User: The target is methylated-DNA--[protein]-cysteine S-methyltransferase from Alphaproteobacteria.

Target sequence: MVEGGKSEAPGMAGTSGTNGGRGKAIGWRVMATSLGGMLVAASEAGVCCLAFGQGEAELAARFPGSALAPAGDEMDALFAKVLAAVEQPGPGAAAIPLDIEGTAFQRRVWDELRRIPPGETRSYGELAAALGKPGASRAVGGANAANRIAVLIPCHRIVAADGSLGGYAHGAAIKAELLRRERSG

Starting minibinder: MKTLEELIKENPYLEKEFKFWLQHFIDGFKDENGVKGKLTEEQYKEVYEEAKDDFVEEVKRRQ

Structure prediction before any mutation:
């Protein structure tokens, strides 16, 4: 179910005809963090990419129809909030505007991920059940893998039912450290 | 339409991305079916094809 009805459409200022993010302007920056180099990118609607150990080439591969440029000073305040959220778990992360693109199912998975508090985890099966789709654990896995906005959409909080970490696009060490920080807060 | 191999040839980053995609499908399959340890070869082939098809569709949506 899509919450808020209008939150998906009205926030796409500057996107004529809602062409799936095609033609949008994206500003990006690579910032040092305690987890390594962080690629962060945003459109007019909000943060659309957060990744570790990646740069413009990887960003271009994810947004092939968009105009990419190094972010100007107008994004300083937004990216400072992102940096703070990455360095320290806390409630401020939920206030950061996101520009999320995905299928209806992907967006439902990502919304459910954002409801998992720091310090908690879920299995793939538990998340599928919360969506009303028990038996969709593989599809939840796919949606988790499709997440372009690490940390702020907390895909690191999904772990295997046997307690093992499971996959993470940015490596097991970063996933383990994110979970460790969240437990100690 | 392009195969996974052709897509990776055009953008080698996609190979690393697909490996993570596949791992998530495997993890989800294990949760769904109560599998501890490795998938059988038959299970792996099924999961691999599903992950591949899903990933190729995702990459097409980016275009």

Advisor: All structures and outcomes here are computed predictions of the interface, not measurements.

User: The first step is Phe20Leu. The binder's Phe20 rests against target Tyr168 and Ala169. What happens?

Advisor: Computed binding holds level, so the parent, the best design so far, stays. Leucine keeps those contacts and adds target Ala145, suggesting the ring is dispensable.

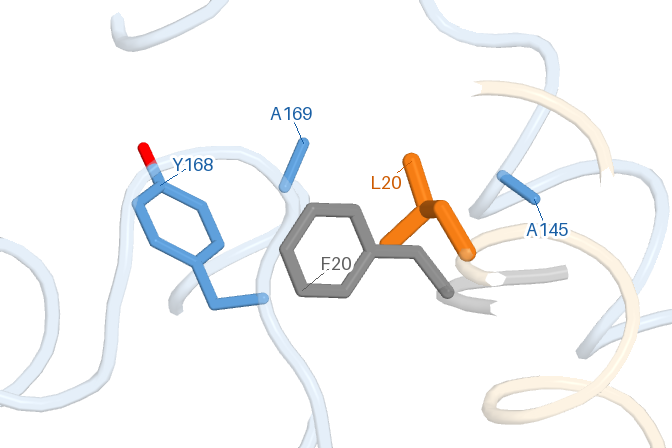
Phe20Leu, with the old side chain gray, the new one orange, and target Ala145, Tyr168 and Ala169 blue. Only one of the repeated predictions is pictured each time, with dashes for its possible hydrogen bonds; the text counts only contacts that most of the models share.

User: What about Glu17Gln? The glutamate only grazes target Arg62.

Advisor: The modelled interface is no better or worse, and the parent stands. Gln17 makes no steady contact. Elsewhere, binder Glu58 loses its salt bridge to target Arg148, while binder Arg62 trades its packing for a hydrogen bond to the target's Ala146 backbone.

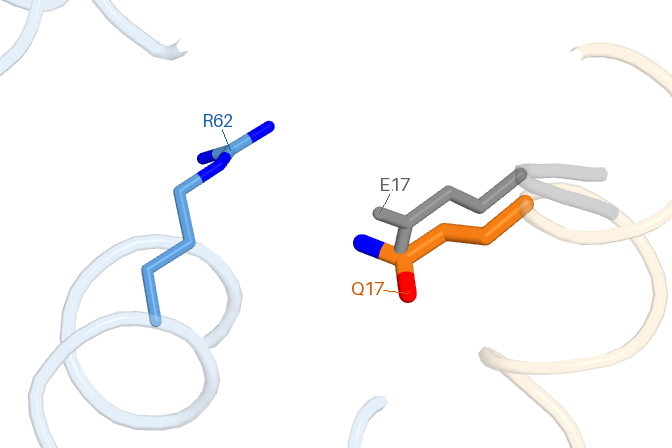
Glu17Gln beside target Arg62.

User: And Gln63Gly? The glutamine's backbone hydrogen-bonds to target Arg22.

Advisor: Computed binding hardly moves, so Gln63 stays. Glycine loses that bond and just brushes target Pro64, so the bond probably matters little.

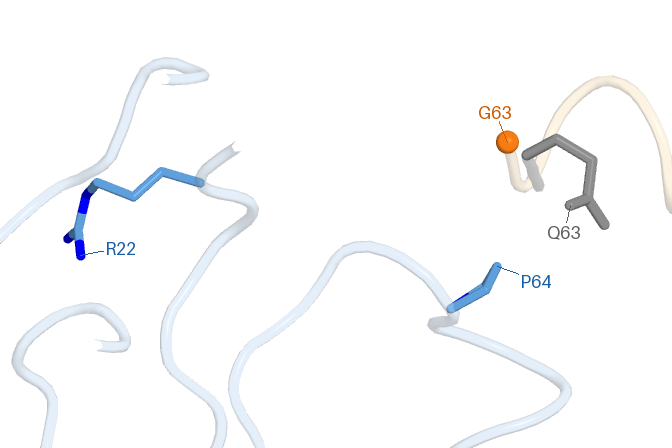
Gln63Gly with target Arg22 and Pro64.

User: Next come Phe25Tyr, Phe29Gln, Glu32Leu and Glu50Ala together. The phenylalanines lie against target Arg138, and the glutamates form salt bridges with it.

Advisor: The set comes out behind in the prediction and is dropped. Tyr25 keeps its contacts, Gln29 hydrogen-bonds to target Arg138, and Leu32's backbone bonds to target Ser137. But the salt bridges vanish, as does binder Glu46's. Lost charge pairing with Arg138 is a likely cause, though no swap is isolated.

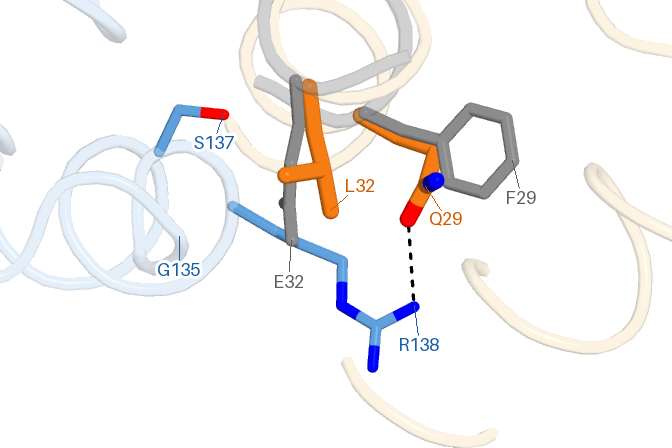
Glu32Leu and Phe29Gln with target Gly135, Ser137 and Arg138.

User: What does Glu58Asp do? Binder Glu58 hydrogen-bonds to target Gln106 and pairs with target Arg148.

Advisor: It ties with the parent in the prediction and is not kept. The shorter acid scarcely reaches target Gln106, Ala146 and Arg148. The contacts don't explain why this costs so little.

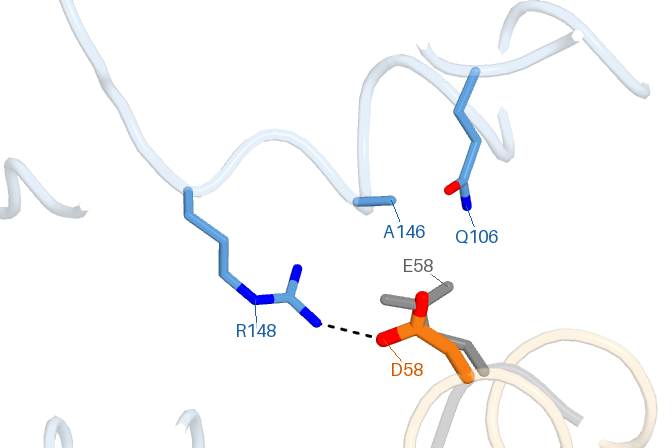
Glu58Asp with target Gln106, Ala146 and Arg148.

User: How about Tyr13Pro, Asp31Glu, Glu50Val and Arg62Tyr? On the target, the old residues respectively touch Glu58; Tyr124, Gly125 and Ala161; Arg138; and Arg62 and Pro64.

Advisor: The modelled interface deteriorates sharply, and the parent stays. Pro13 adds target Ala61, Glu31 adds target Ser123, and Tyr62 bonds to target Glu101 and Arg148, but Val50 gives up the salt bridge to target Arg138. That loss or a proline within a helix may be responsible; the effects can't be separated.

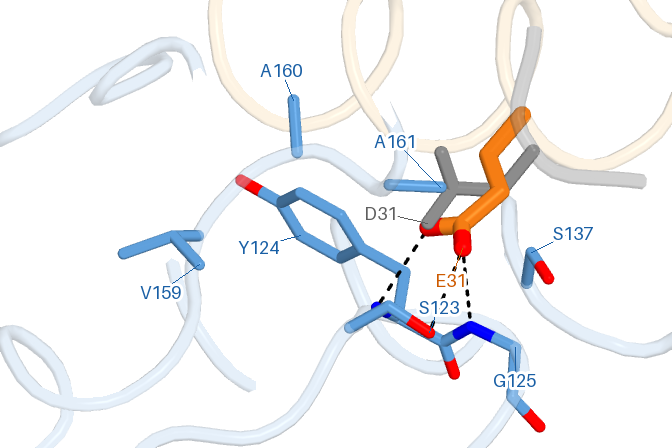
Asp31Glu with target Ser123, Tyr124, Gly125 and Ala161.

User: And His24Asn? The histidine hydrogen-bonds to target Tyr124 and sits against target Gly141, Asn144, Ala145 and Gly167.

Advisor: Computed binding goes up, making this the parent. Asn24 hydrogen-bonds to target Asn144 as well as Tyr124, and stays against Gly141 and Ala145. A side chain more compact than the ring may fit better against this target helix.

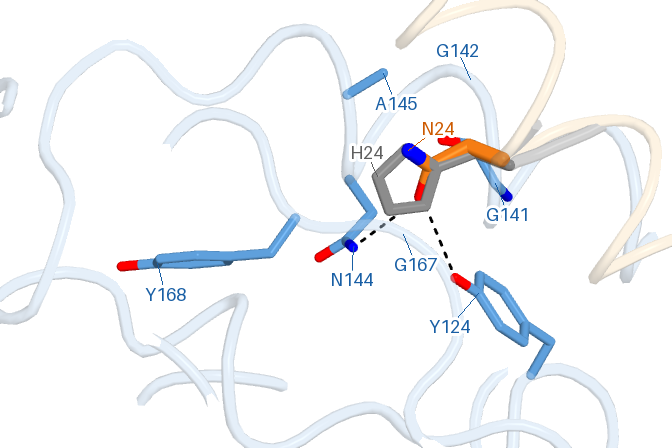
His24Asn with target Tyr124, Gly141, Asn144 and Ala145.

User: What if Asn24Leu replaces that amide, which bonds to target Tyr124 and Asn144?

Advisor: The prediction puts them about level, so Asn24 remains. Leucine lacks the hydrogen bonds but nestles against target Gly141, Asn144, Ala145 and Gly167. Close packing can apparently stand in for polar contacts here.

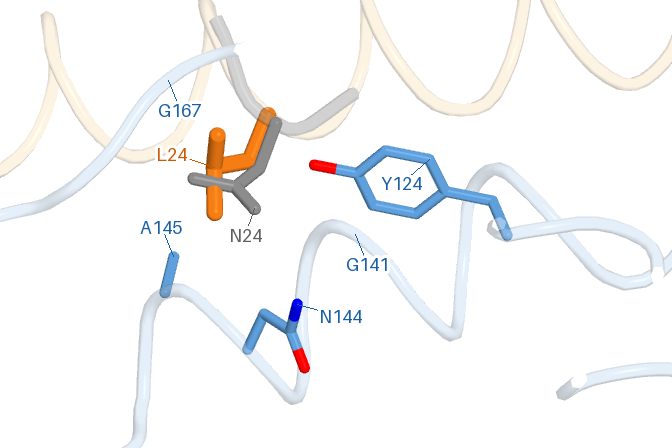
Asn24Leu with target Tyr124, Gly141, Asn144, Ala145 and Gly167.

User: Next is Glu32Ile. The glutamate touches target Gly135 and forms a salt bridge with target Arg138.

Advisor: Computed binding goes down, and the swap is discarded. Isoleucine keeps only the Gly135 contact, which suggests the acid matters.

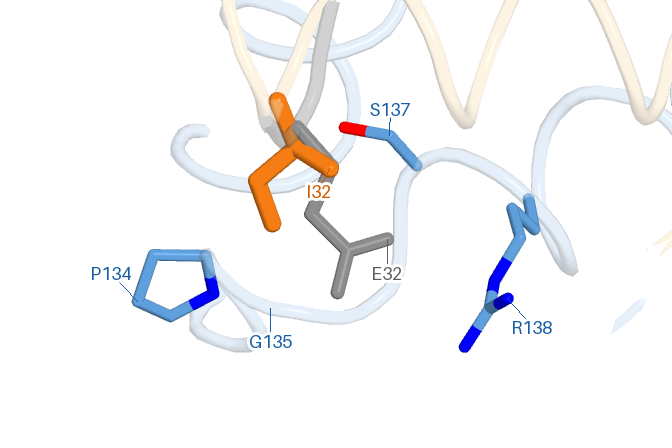
Glu32Ile with target Pro134, Gly135, Ser137 and Arg138.

User: What of Asp27Glu, Phe29Leu, Lys36Ser and Glu58Arg together? The old residues' target partners are, in order, Tyr124 and Gly167; Arg138; Asp162, faintly; and Gln106 and Arg148.

Advisor: This design comes out far behind in the prediction and is dropped. Leu29 and Ser36 keep similar contacts, but Glu27 loses the bond to the target's Gly167 backbone. Arg58 still bonds to target Gln106 but loses the salt bridge to Arg148. Reversing the charge there may hurt, though this step can't single it out.

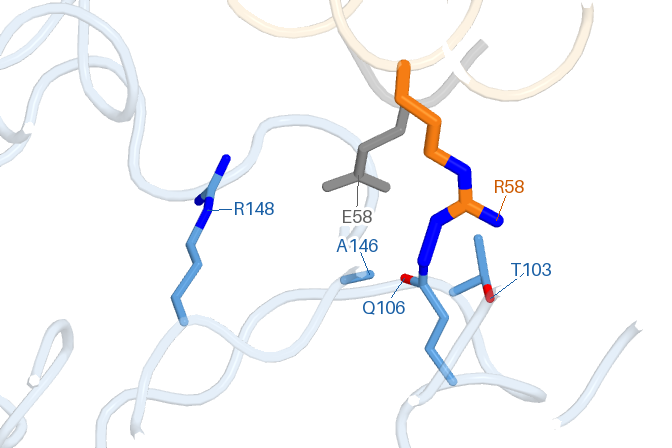
Glu58Arg with target Thr103, Gln106, Ala146 and Arg148.

User: And Glu32Lys, at the glutamate that pairs with target Arg138?

Advisor: The modelled interface deteriorates, so Glu32 stays. Lysine hydrogen-bonds to the target's Gly135 backbone but cannot pair with arginine. As with isoleucine, losing the acid is the likely cost.

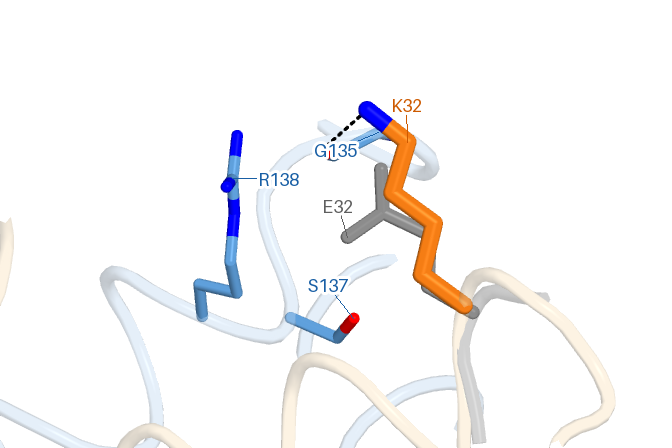
Glu32Lys with target Gly135, Ser137 and Arg138.

User: What does Phe29Leu do alone? The ring leans on target Arg138.

Advisor: Computed binding is essentially unchanged, as is the parent. Leucine leans on the same arginine, so an aromatic ring seems unnecessary.

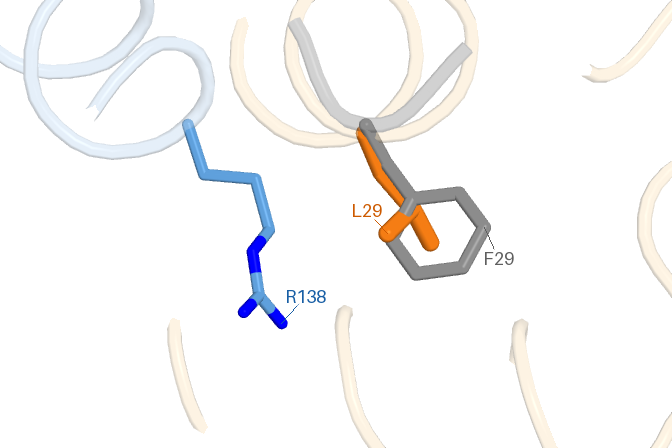
Phe29Leu beside target Arg138.

User: How about Phe20Asn? In this parent, Phe20 touches target Ala145, Gly167, Tyr168 and Ala169.

Advisor: The modelled interface improves, and Asn20 joins Asn24 in the parent. It hydrogen-bonds to the backbone of target Tyr168 and Ala169, while binder Gln23 and Asp27 settle against target Gly167 and Gly166. The amide probably satisfies backbone groups in this loop, which neither phenylalanine nor leucine can do.

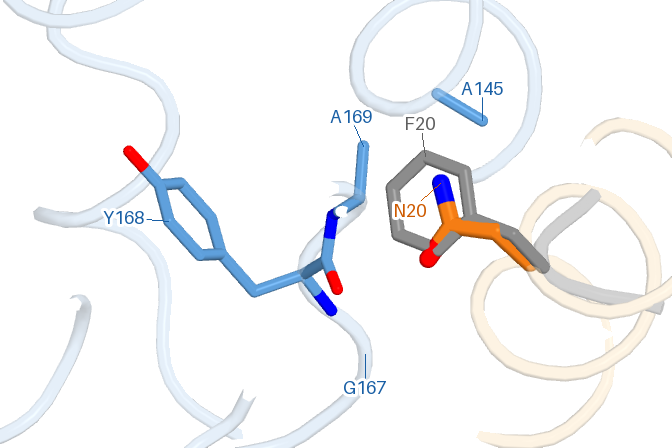
Phe20Asn with target Ala145, Gly167, Tyr168 and Ala169.

User: And Asp27Glu alone? The aspartate touches target Gly166 and hydrogen-bonds to target Tyr124 and the Gly167 backbone.

Advisor: It comes out even in the prediction, and Asp27 is retained. Glutamate loses those bonds and lies against target Tyr124 and Ala160, while binder Asn24 gains packing with Tyr124, perhaps compensating.

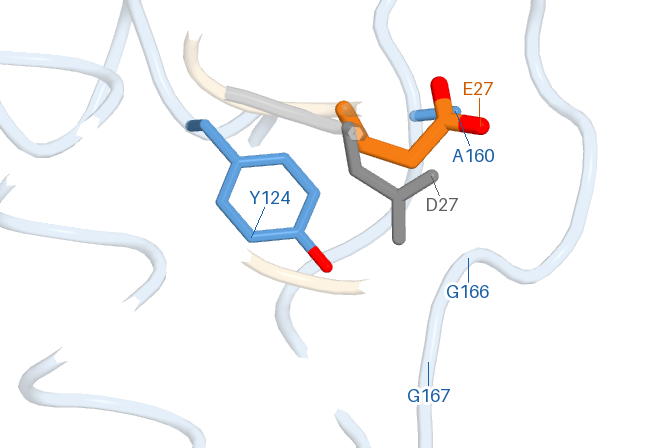
Asp27Glu with target Tyr124, Ala160, Gly166 and Gly167.

User: What about Asn24Pro, at the residue bonded to target Tyr124 and Asn144?

Advisor: Computed binding goes down steeply, so the parent stands. Proline still touches target Gly141 and Ala145, but the hydrogen bonds disappear, along with binder Asn20's bond to target Tyr168. Since leucine manages without the bonds at 24, the likelier problem is proline distorting the binder's helix.

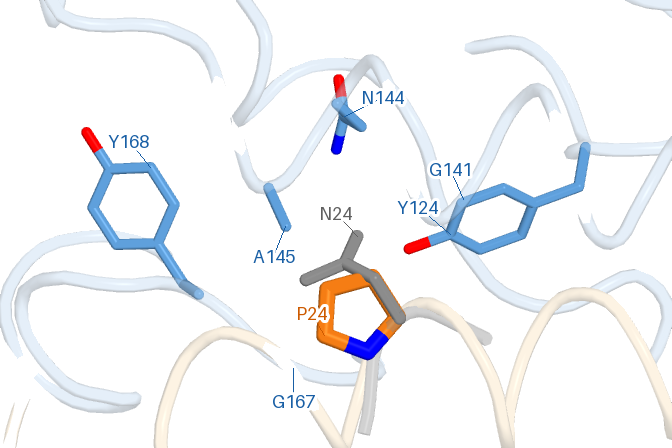
Asn24Pro with target Tyr124, Gly141, Asn144, Ala145 and Tyr168.

User: And Phe29Tyr, on the ring that rests against target Arg138?

Advisor: The modelled interface is about as good as before, and Phe29 stays. Tyrosine makes the same contact, with no apparent benefit from its hydroxyl.

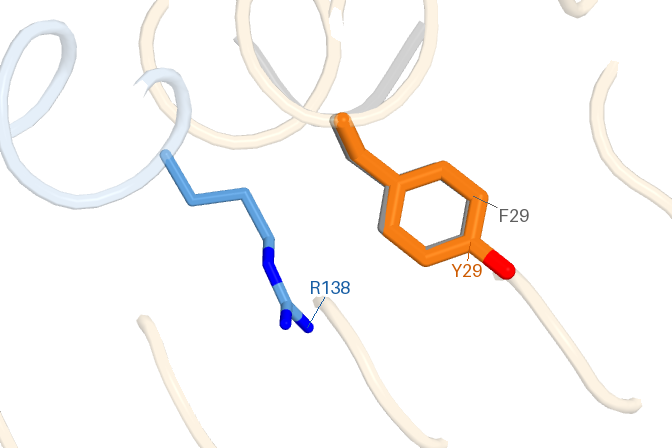
Phe29Tyr beside target Arg138.

User: Next are Tyr13Phe, Leu14His, Phe25Met and Val56Ile. Tyr13 touches target Glu58, Phe25 touches target Arg138 and Gly142, and the others have no steady target contact.

Advisor: The combination comes out ahead in the prediction and becomes the parent. Phe13 spreads across target Gln54, Glu58, Ala61 and Arg62, and His14 skims target Ala61. Met25 keeps the old contacts, and Ile56 makes none. Broader packing at 13 may help, but no single swap can take the credit.

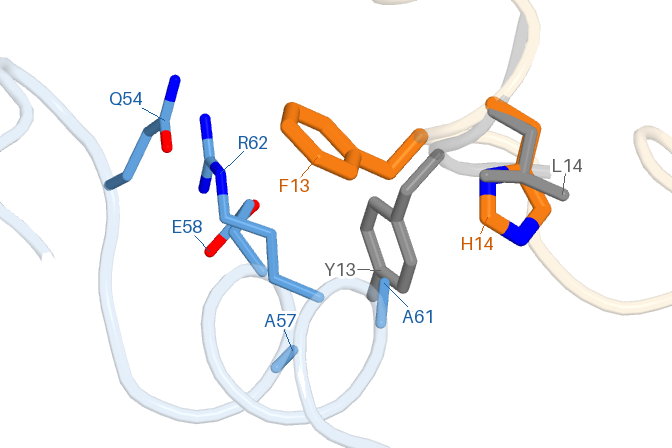
Tyr13Phe and Leu14His with target Gln54, Glu58, Ala61 and Arg62.

User: Which design is best overall?

Advisor: This parent, carrying Tyr13Phe, Leu14His, Phe20Asn, His24Asn, Phe25Met and Val56Ile. It comes out far ahead of the start in the prediction, with a confidently modelled interface.

Final sequence: MKTLEELIKENPFHEKEFKNWLQNMIDGFKDENGVKGKLTEEQYKEVYEEAKDDFIEEVKRRQ

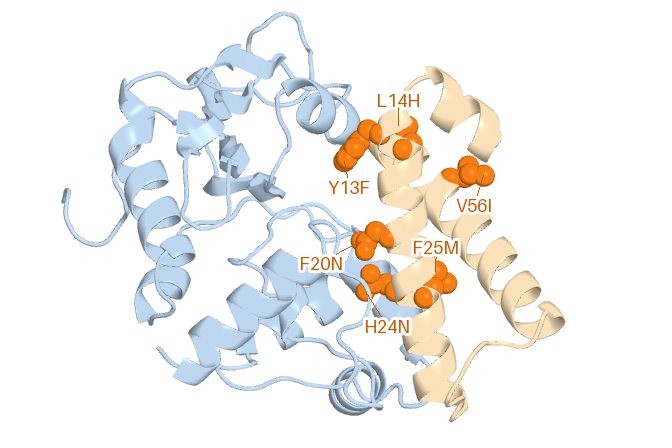
The whole final complex, with the target pale blue, the binder pale orange and side chains that differ from the start as orange spheres.

User: So what does this target want from a binder?

Advisor: The predictions favor an interface carried mainly by the binder's second helix. They prefer asparagine at 20, bonding to the backbone of target Tyr168 and Ala169, and a compact asparagine or leucine at 24, against target Gly141 and Ala145.

They also favor acids around target Arg138. Binder Glu32 has the most direct support, though in the final model it bonds to that arginine's backbone while Glu46 and Glu50 supply the salt bridges. Binder position 29 accepts phenylalanine, leucine or tyrosine, and 27 and 58 accept either acid.

Binder Phe13 and Met25 provide nonpolar packing but are supported only as part of a group. Binder Trp21 covers target Gly142, Ala145 and Ala146, and binder Asp31 bonds to target Ser123 through Gly125, though neither is tested alone.

The predictions argue against proline at 24 and a hydrophobic or positive residue at 32. Proline at 13, removing the acid at 50 and arginine at 58 deserve caution too, although they appear only in combined swaps.